The target is a tetratricopeptide repeat protein from Burkholderiaceae, possibly a single domain of it: MESDRTYLDAYLNLGCLLSECGRYDDAIEVWCNALLENPDHHLLHFNLGVALEDSGRLEQALIAYRRSIELKHGFADAHFNAARIREELGQQTQAIRHYNAYRTLNRDG

The starting binder is a nanobody, with both chains numbered sequentially as shown: QVQLQESGGGLVQAGGSLRLSCAASGTTLSRFPVGWYRQAPGKEREFVAAITVSGSTNYADSVKGRFTISRDNAKNTVYLQMNSLKPEDTAVYYCAVPVLPGSDADELLYWGQGTQVTVSS

The two are predicted to dock like this:
């Protein structure tokens, strides 16, 4: 269900504006509400992951990026962001796997 | 452990009414927005209704004016009142809650097990 493209676009735009202003908790709330209306939309999970990461909630961000990848297996940006978090957490092997997936997906796409 | 259990489904004649309940344990529903969804055989799960922490509601166009979502914080329960039911409403109905932030949960969105609603003509 598209749930009207206008409503989803409005949620995405509002969440992005809030994140750009450093209002991460507000952006997360907006995207959680949008996620309830669109639970299988990979970009909503990705944007939620970005806001969680920017607010310092790295473990929750990884969960959101994983869900985004599960919903769209070839979503390279989610791999890149997950890799950066894994690297920041000192998890080099997992970071390298994500970076390799990112590079492969960008070459094919 | 966050657990959601839906109840209140069943067989009903077209034009009839049912009230579904979503009861939670391991979390306090009043702290989170809650959504209702449905999945008919052979179809993808679709959004039905949601209620925010502040009490604002949103509905899929196909159910507006017929379905009402509400919450009873004292009972830690969210309801879906379904009136003027149609055969097209036949589905398994699920509730879900995003347990954020500060949660140690290993999921962002928790789902119930579902309750069957069958509307006969």
């Amino acid at each position: 269900m598209e749930s009207d493209r206008t409503y989803l676009d409005a949620y995405l735009n509002l969440g992005c504006l809030l994140s750009e202003c450093g209002r991460y908790d507000d952006a997360i709330e907006v995207w959680c509400n949008a996620l309830l209306e669109n639970p299988d939309h990979h970009l909503l999970h990705f944007n939620l992951g970005v806001a969680l990461e920017d607010s310092g909630r790295l473990e929750q961000a990884l969960i959101a990026y994983r869900r985004s990848i599960e919903l769209k297996h070839g979503f390279a940006d989610a791999h890149f962001n997950a890799a950066r978090i894994r690297e920041e957490l000192g998890q080099q092997t997992q970071a390298i796997r994500h970076y390799n997936a990112y590079r492969t997906l960008n070459r094919d796409g | 452990q966050v657990q959601l259990q839906e109840s209140g489904g069943g067989l009903v004649q077209a034009g009839g009414s049912l009230r579904l309940s979503c009861a939670a344990s391991g979390t306090t529903l009043s702290r989170f927005p809650v959504g209702w969804y449905r999945q008919a055989p052979g179809k993808e799960r679709e959004f039905v209704a949601a209620i925010t922490v502040s009490g604002s509601t949103n509905y899929a166009d196909s159910v507006k004016g017929r379905f009402t979502i509400s919450r009873d914080n004292a009972k830690n329960t969210v309801y879906l009142q379904m009136n003027s039911l149609k055969p097209e409403d036949t589905a398994v109905y699920y509730c879900a809650v995003p347990v954020l932030p500060g949660s140690d949960a290993d999921e962002l969105l928790y789902w119930g097990q579902g309750t069957q609603v069958t509307v006969s003509s």

All structures and changes in binding described here are computed predictions, and none has been checked by experiment.

## Step 1: A96I

The first substitution is A96I, in the binder's CDR3. The alanine has no contacts to report, because the starting design cannot be placed reliably on the target.

The change is predicted to strengthen binding greatly, and this design becomes the template. I96 rests against target L36 and P39. A larger, branched side chain probably covers this nonpolar patch well enough to settle the nanobody in one orientation.

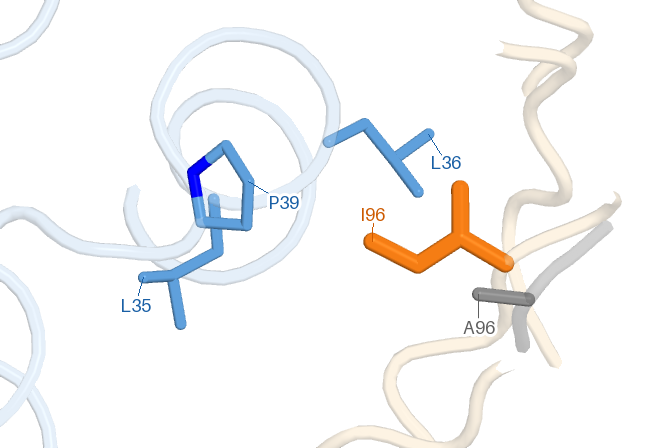
Binder substitution A96I beside target L35, L36 and P39, with the old side chain gray, the new one orange and target residues blue. Only one of the repeated predictions is pictured each time, with dashes for its possible hydrogen bonds; a bond that most other predictions lack is treated as absent in the text.

## Step 2: V34I, G35T, P98I

V34I and G35T alter CDR1 residues that only graze target L36. P98I replaces a CDR3 proline lying against target C32 and L36.

Together they are predicted to weaken binding severely, so the template stays. No dependable binding mode remains. Glycine and proline both shape the backbone, and replacing them may disturb it, but no single substitution can be blamed.

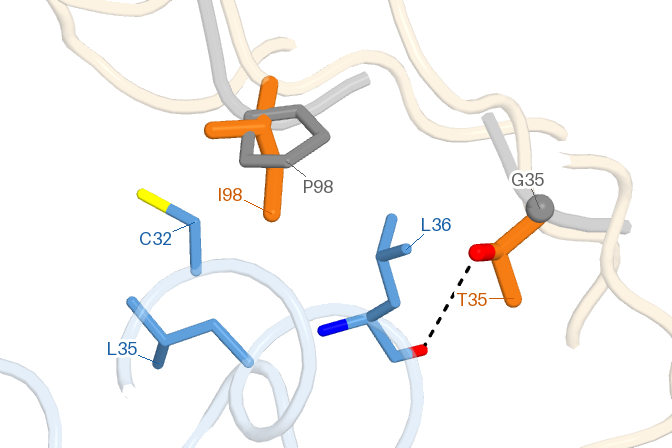
P98I and G35T, with target C32, L35 and L36.

## Step 3: G35I, T52Q, P98Y

G35I and P98Y revisit the positions near target L36 and C32, while T52Q changes a CDR2 residue that brushes target N33.

Predicted binding is again far weaker, and the set is dropped. The nanobody has no well-defined placement. As in step 2, a branched residue replaces binder G35, so crowding there is plausible, though untested on its own.

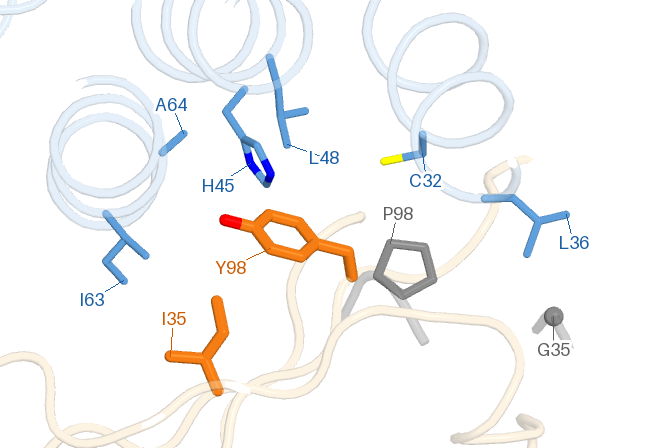
P98Y and G35I, with target C32, L36, H45, L48, I63 and A64.

## Step 4: E107D

E107D shortens a CDR3 glutamate that forms a salt bridge with target R66.

Predicted binding is essentially unchanged, and the template keeps E107. The aspartate loses the bridge and only skims target I63 and R66. The ion pair therefore seems to contribute little here, as is common when water competes for both charges.

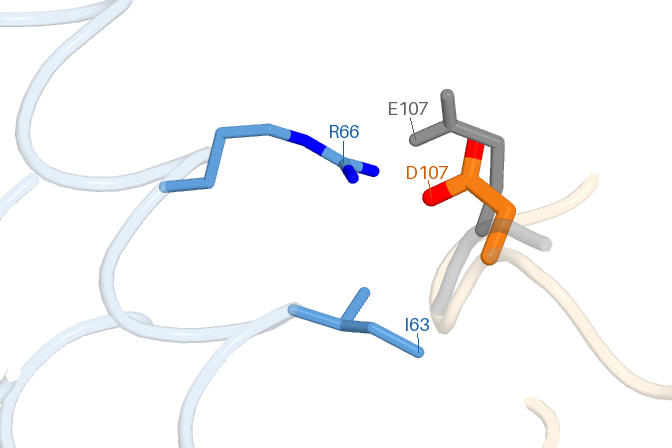
E107D, with target I63 and R66.

## Step 5: N58F, P101R, D106S

This step combines N58F, P101R and D106S. In CDR2, N58 hydrogen-bonds to target E37. In CDR3, P101 lies against target Q60 and I63, with a backbone hydrogen bond to Q60, and D106 has a backbone hydrogen bond to target R66.

The combination is predicted to weaken binding sharply and is discarded. No clear pose emerges. Phenylalanine cannot replace the asparagine's hydrogen bond, and the other substitutions may reshape CDR3, since even backbone contacts depend on the side chains that set a loop's conformation.

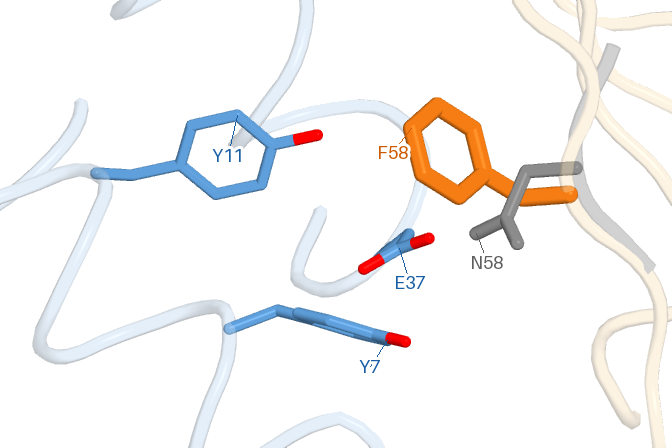
N58F, with target Y7, Y11 and E37.

## Step 6: L109R

L109R puts a positive charge in CDR3 where leucine sits against target P39.

This alone is predicted to weaken binding drastically, and L109 stays. The complex loses its defined arrangement. A proline ring offers a nonpolar surface and nothing to balance a charge, so it probably needs a hydrophobic partner.

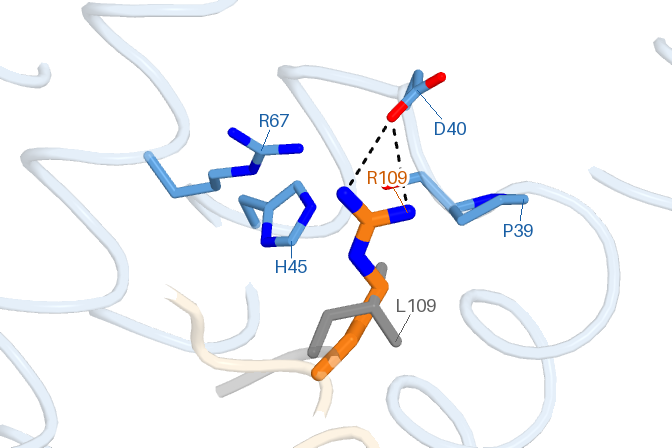
L109R, with target P39, D40, H45 and R67.

## Step 7: G35D, L100Y, L109V

G35D adds an acid near target L36. In CDR3, L100Y replaces a leucine touching target I28, and L109V shortens the one touching target P39.

The set is predicted to weaken binding and is not kept. The nanobody adopts a different pose, in which D35 forms salt bridges with target R66 and R67, Y100 grazes target C32, and V109 meets target Q60. The new ion pairs apparently do not repay the loss of the earlier fit.

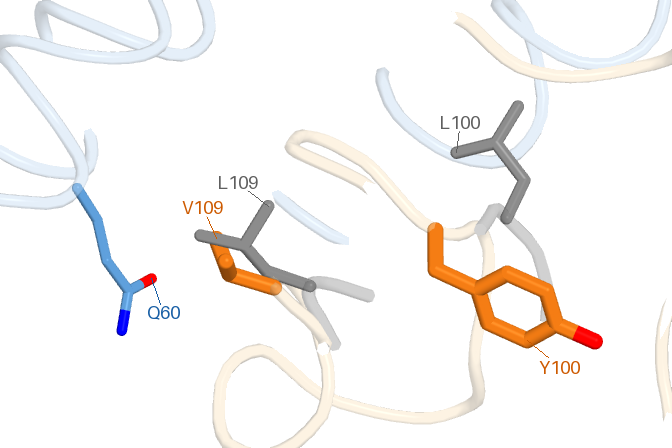
L100Y and L109V, with target Q60 and the old binder laid onto the new pose.

## Step 8: T52R, P98F, L108F

T52R lengthens the residue brushing target N33. P98F and L108F bring aromatic rings into CDR3, where P98 contacts target C32 and L36, and L108 contacts target L48, I63 and A64.

These substitutions are predicted to strengthen binding, and all enter the template. R52 lies along target N33, hydrogen-bonds to Y11 and forms a salt bridge with E37. F98 reaches target C32, L35 and L48, while F108 keeps the leucine's partners and adds target L52 and Q60. Binder Y37 stops packing against target L36. Fuller coverage of the hydrophobic helix surfaces and the new polar contacts could both help, but their shares cannot be separated.

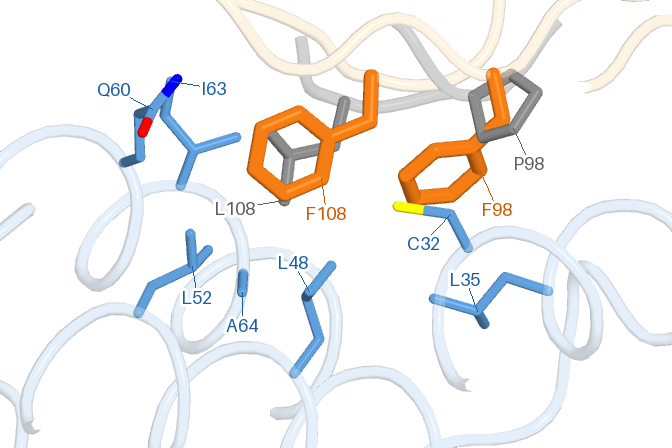
L108F and P98F, with target C32, L35, L48, L52, Q60, I63 and A64.

## Step 9: A50Y

A50Y enlarges a CDR2 alanine that makes only glancing contact with target L36 and E37.

The result is a large predicted weakening, so A50 remains. Y50 lies against both residues and hydrogen-bonds to target Y11 and E37. Binder Y37 and P101 also gain contact with target L36 and L52, respectively. However, binder R52 loses its salt bridge to E37, and binder P33 leaves target C32. In this template the ring may displace its neighbors, so added contacts need not mean a better fit.

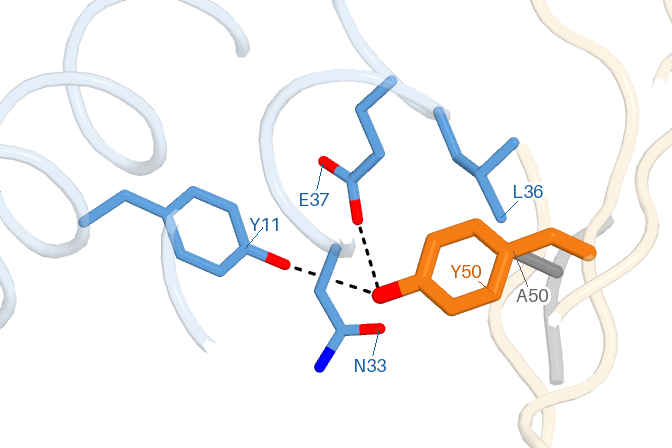
A50Y, with target Y11, N33, L36 and E37.

## Step 10: P33W, S54R, A105G

P33W replaces the CDR1 proline resting on target C32 and L36. S54R changes a CDR2 residue with no lasting target contact, and A105G trims a CDR3 residue at the edge of target I63.

Binding is predicted to be much weaker, and none is retained. The nanobody no longer docks convincingly. Tryptophan may be too bulky for the proline's place, although the added charge or loop flexibility could also matter.

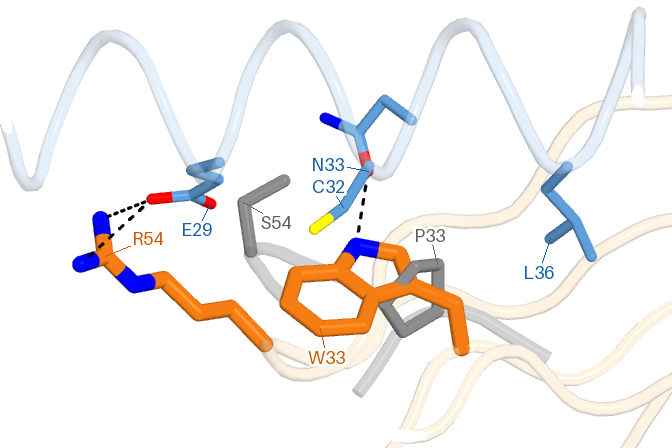
P33W and S54R, with target E29, C32, N33 and L36.

## Step 11: F32Y

F32Y adds a hydroxyl to a CDR1 ring that does not consistently touch the target.

It makes no appreciable difference to predicted binding, and the template keeps F32. The tyrosine also stays clear of the target, which likely explains the indifference.

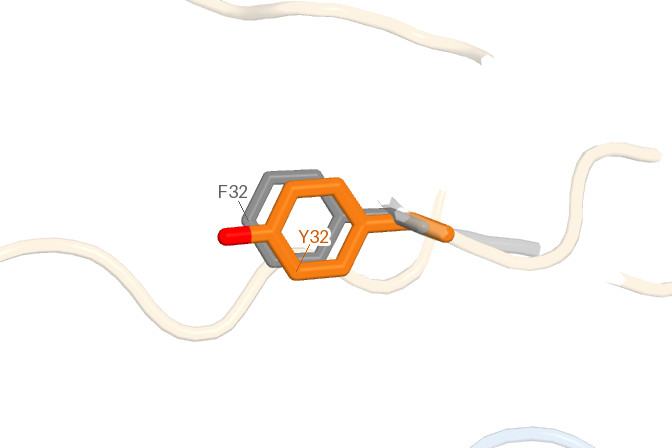
F32Y, with no target residue close enough to be drawn.

## Step 12: P33A, R52T, F98L

P33A, R52T and F98L each shrink a binder side chain. P33 touches target C32 and L36, R52 engages target Y11, N33 and E37, and F98 covers target C32, L35 and L48.

Predicted binding weakens, and the template stands. A33 keeps only L36, T52 keeps only N33, and L98 falls short of L48. Binder Y37 regains contact with target L36, but that seems too little to offset the lost reach.

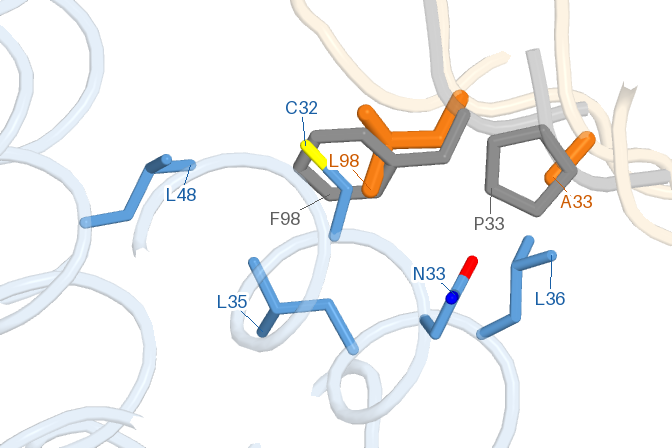
F98L and P33A, with target C32, N33, L35, L36 and L48.

## Step 13: N58L, F98Y, L100I

N58L removes an amide that hydrogen-bonds to target E37. F98Y adds a hydroxyl to the ring against target C32, L35 and L48, and L100I changes the branching of a residue touching target C32.

The set is predicted to weaken binding substantially and is left behind. L58 touches target Y7 and E37 without the hydrogen bond, Y98 adds target H45, and I100 adds target L48, while binder L109 loses target P39. That loss, or a hydroxyl placed in mostly nonpolar surroundings, may outweigh the additions.

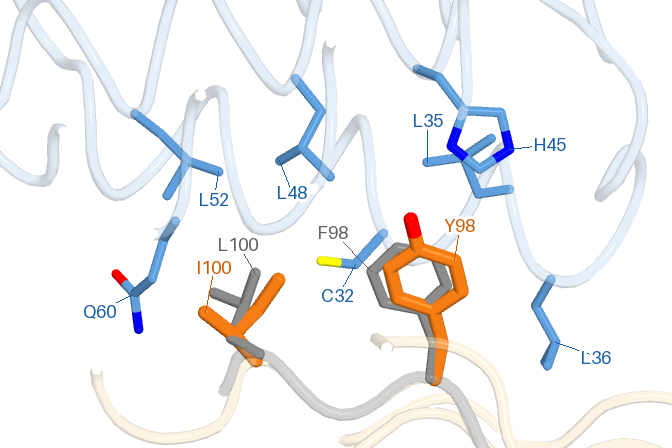
F98Y and L100I, with target C32, L35, L36, H45, L48, L52 and Q60.

## Step 14: V34F

V34F enlarges the CDR1 valine that grazes target L36.

Predicted binding stays about level, and V34 is kept. F34 hardly reaches L36 either, though binder A50 now settles against target E37. The extra bulk seems to add little to the interface.

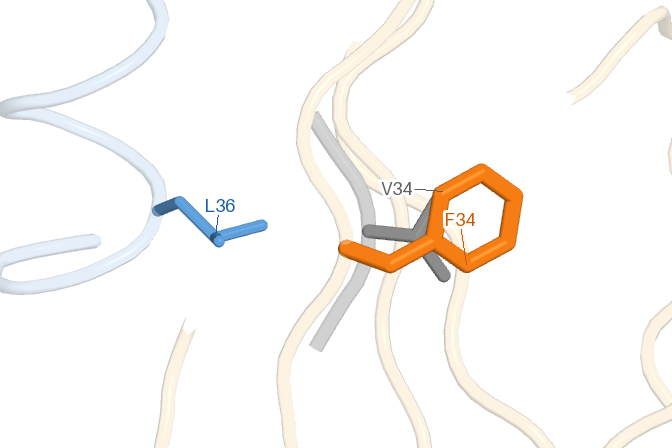
V34F, with target L36.

## Step 15: A50Y, I96A, L109I

A50Y is tried again beside target L36 and E37, now with I96A and L109I. Binder I96 currently contacts target L36, and binder L109 contacts target P39.

This combination is predicted to strengthen binding and becomes the template. The pose shifts: Y50 lies against L36 and E37, A96 has no persistent contact, and I109 holds P39. Binder R45 gains a salt bridge with target D40, though it also nears the like-charged target R67. Binder R52 trades packing against target N33 for a hydrogen bond to it. Binder P33 leaves target C32, and binder Y37 loses its hydrogen bond to the backbone of target E37.

A50Y alone was unfavorable, and I96A undoes the gain-producing substitution of step 1, so context matters. Perhaps the smaller residue at 96 permits a shift that accommodates the tyrosine, but L109I could contribute too.

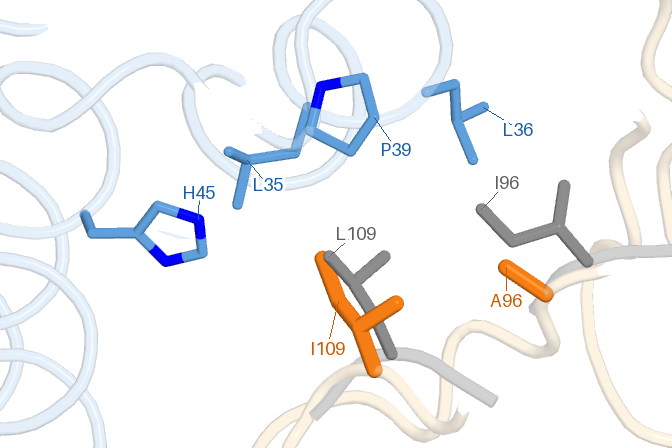
L109I and I96A, with target L35, L36, P39 and H45.

## Step 16: F98Y, F108L, I109N

F98Y, F108L and I109N alter the hydrophobic face of CDR3. F98 now rests on target L35, L36 and P39, F108 spans target L48, L52, Q60, I63 and A64, and I109 meets target P39.

A steep drop in binding is predicted, and the template is unchanged. No reliable pose is found. Leucine at 108 served in earlier templates, so suspicion falls more on the added polar groups, echoing steps 6 and 13.

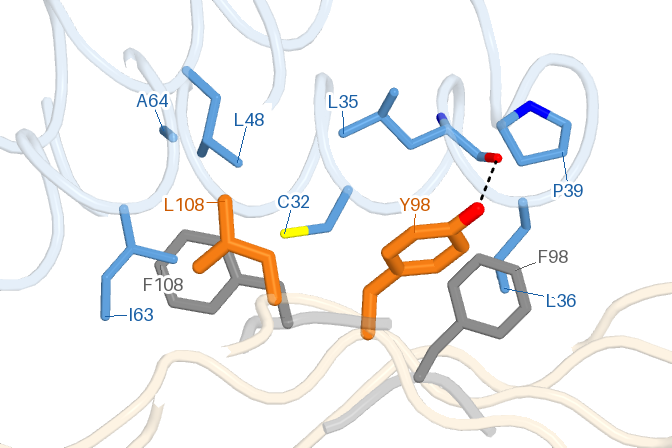
F108L and F98Y, with target C32, L35, L36, P39, L48, I63 and A64.

## Step 17: Y50W, P101K, E107W

Y50W enlarges the ring against target L36 and E37. P101K replaces a proline now touching target I28, C32 and L52, and E107W replaces the salt-bridge partner of target R66.

The changes are predicted to weaken binding greatly and are set aside. In a shifted pose, W50 keeps the tyrosine's partners and hydrogen-bonds to E37, but K101 has no stable contact. W107 occupies target L48 and I63, while binder F108 loses target L48, L52 and Q60. The tryptophan at 107 may be competing for the surface that F108 covered.

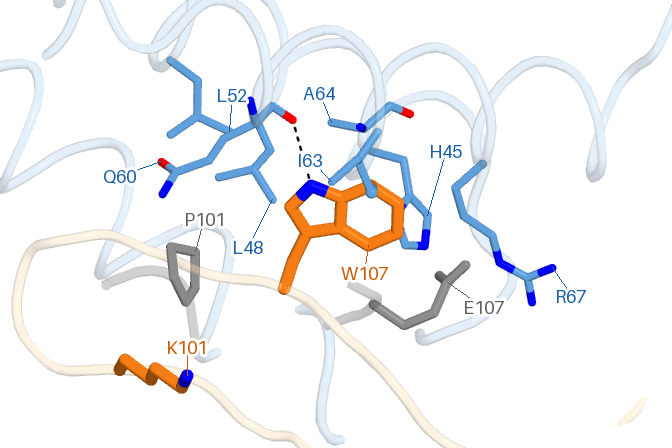
E107W and P101K, with target H45, L48, L52, Q60, I63, A64 and R67 and the old binder laid onto the new pose.

## Step 18: Y50F, L100P, E107P

Y50F removes the hydroxyl from the ring against target L36 and E37. L100P and E107P put prolines in CDR3, replacing residues that contact target C32 and R66, respectively.

Weaker binding is predicted, so the template holds. F50 preserves the ring's contacts, whereas P100 loses touch with the target and P107 only brushes target I63. The prolines are the likelier cause, since they give up contacts and restrict the backbone.

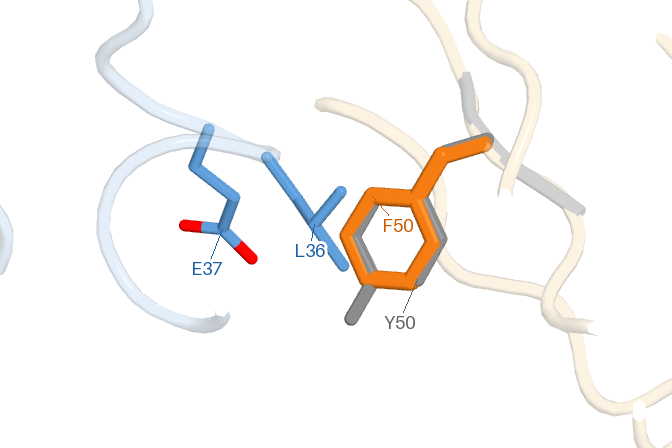
Y50F, with target L36 and E37.

## Step 19: P33R, F98I, F108D

P33R places a charge where proline meets target L36. F98I removes the ring on target L35, L36 and P39, and F108D puts an acid against the patch around target L48, L52 and I63.

Predicted binding weakens dramatically, and the set is rejected. The nanobody takes a different pose, with R33 and I98 making no lasting contact and D108 just reaching target C32. Burying charges against nonpolar surfaces is costly, which probably helps drive the rearrangement.

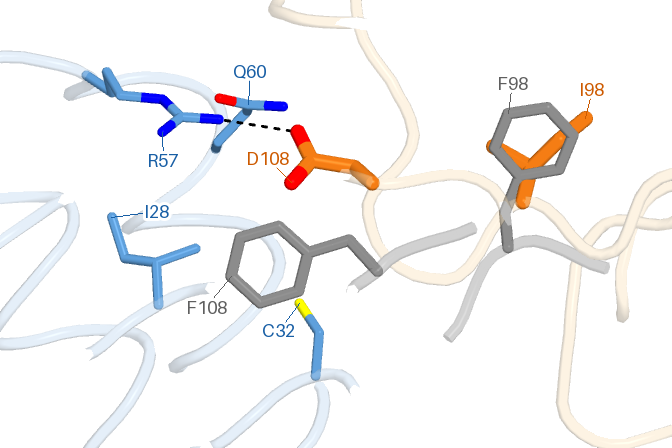
F108D and F98I, with target I28, C32, R57 and Q60 and the old binder laid onto the new pose.

## What this target wants from a binder

The best design overall comes from step 15 and carries A50Y, T52R, P98F, L108F and L109I. It has a well-defined modelled interface and is predicted to bind far more strongly than the starting nanobody.

Its sequence is: QVQLQESGGGLVQAGGSLRLSCAASGTTLSRFPVGWYRQAPGKEREFVAYIRVSGSTNYADSVKGRFTISRDNAKNTVYLQMNSLKPEDTAVYYCAVFVLPGSDADEFIYWGQGTQVTVSS

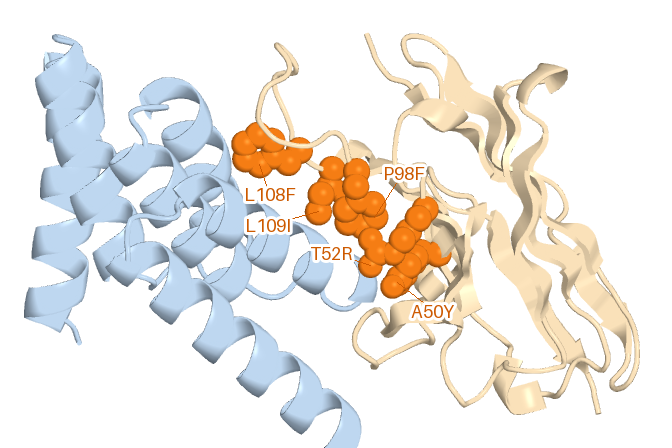
The final complex, with the target pale blue, the binder pale orange and side chains that differ from the start as orange spheres.

The predictions favor a hydrophobic CDR3 spread across the target's helices. Phenylalanine suits binder position 108, against target L48, L52, Q60, I63 and A64, and position 98, against target L35, L36 and P39. Binder L100 and P101 cover the area around target C32. Position 109 favors leucine or isoleucine against target P39, supported by framework Y37 and W111.

Around target L36 and E37, the favored arrangement has a compact proline at binder position 33 and tyrosine at 50, though the tyrosine was favorable only in a design also carrying A96 and I109. Polar contacts complete the interface, with binder R52 meeting target N33, binder R45 meeting target D40, and the CDR3 backbone meeting target Q60 and R66. The salt bridge from binder E107 appears less important, and the aromatic substitutions tried at binder positions 32 and 34 change little.

The predictions argue most directly against a charge at binder position 109. Evidence from combined substitutions also discourages polar groups at 98, 108 and 109, replacing G35 or P101, large residues at 33, new prolines at 100 and 107, and added bulk that displaces F108.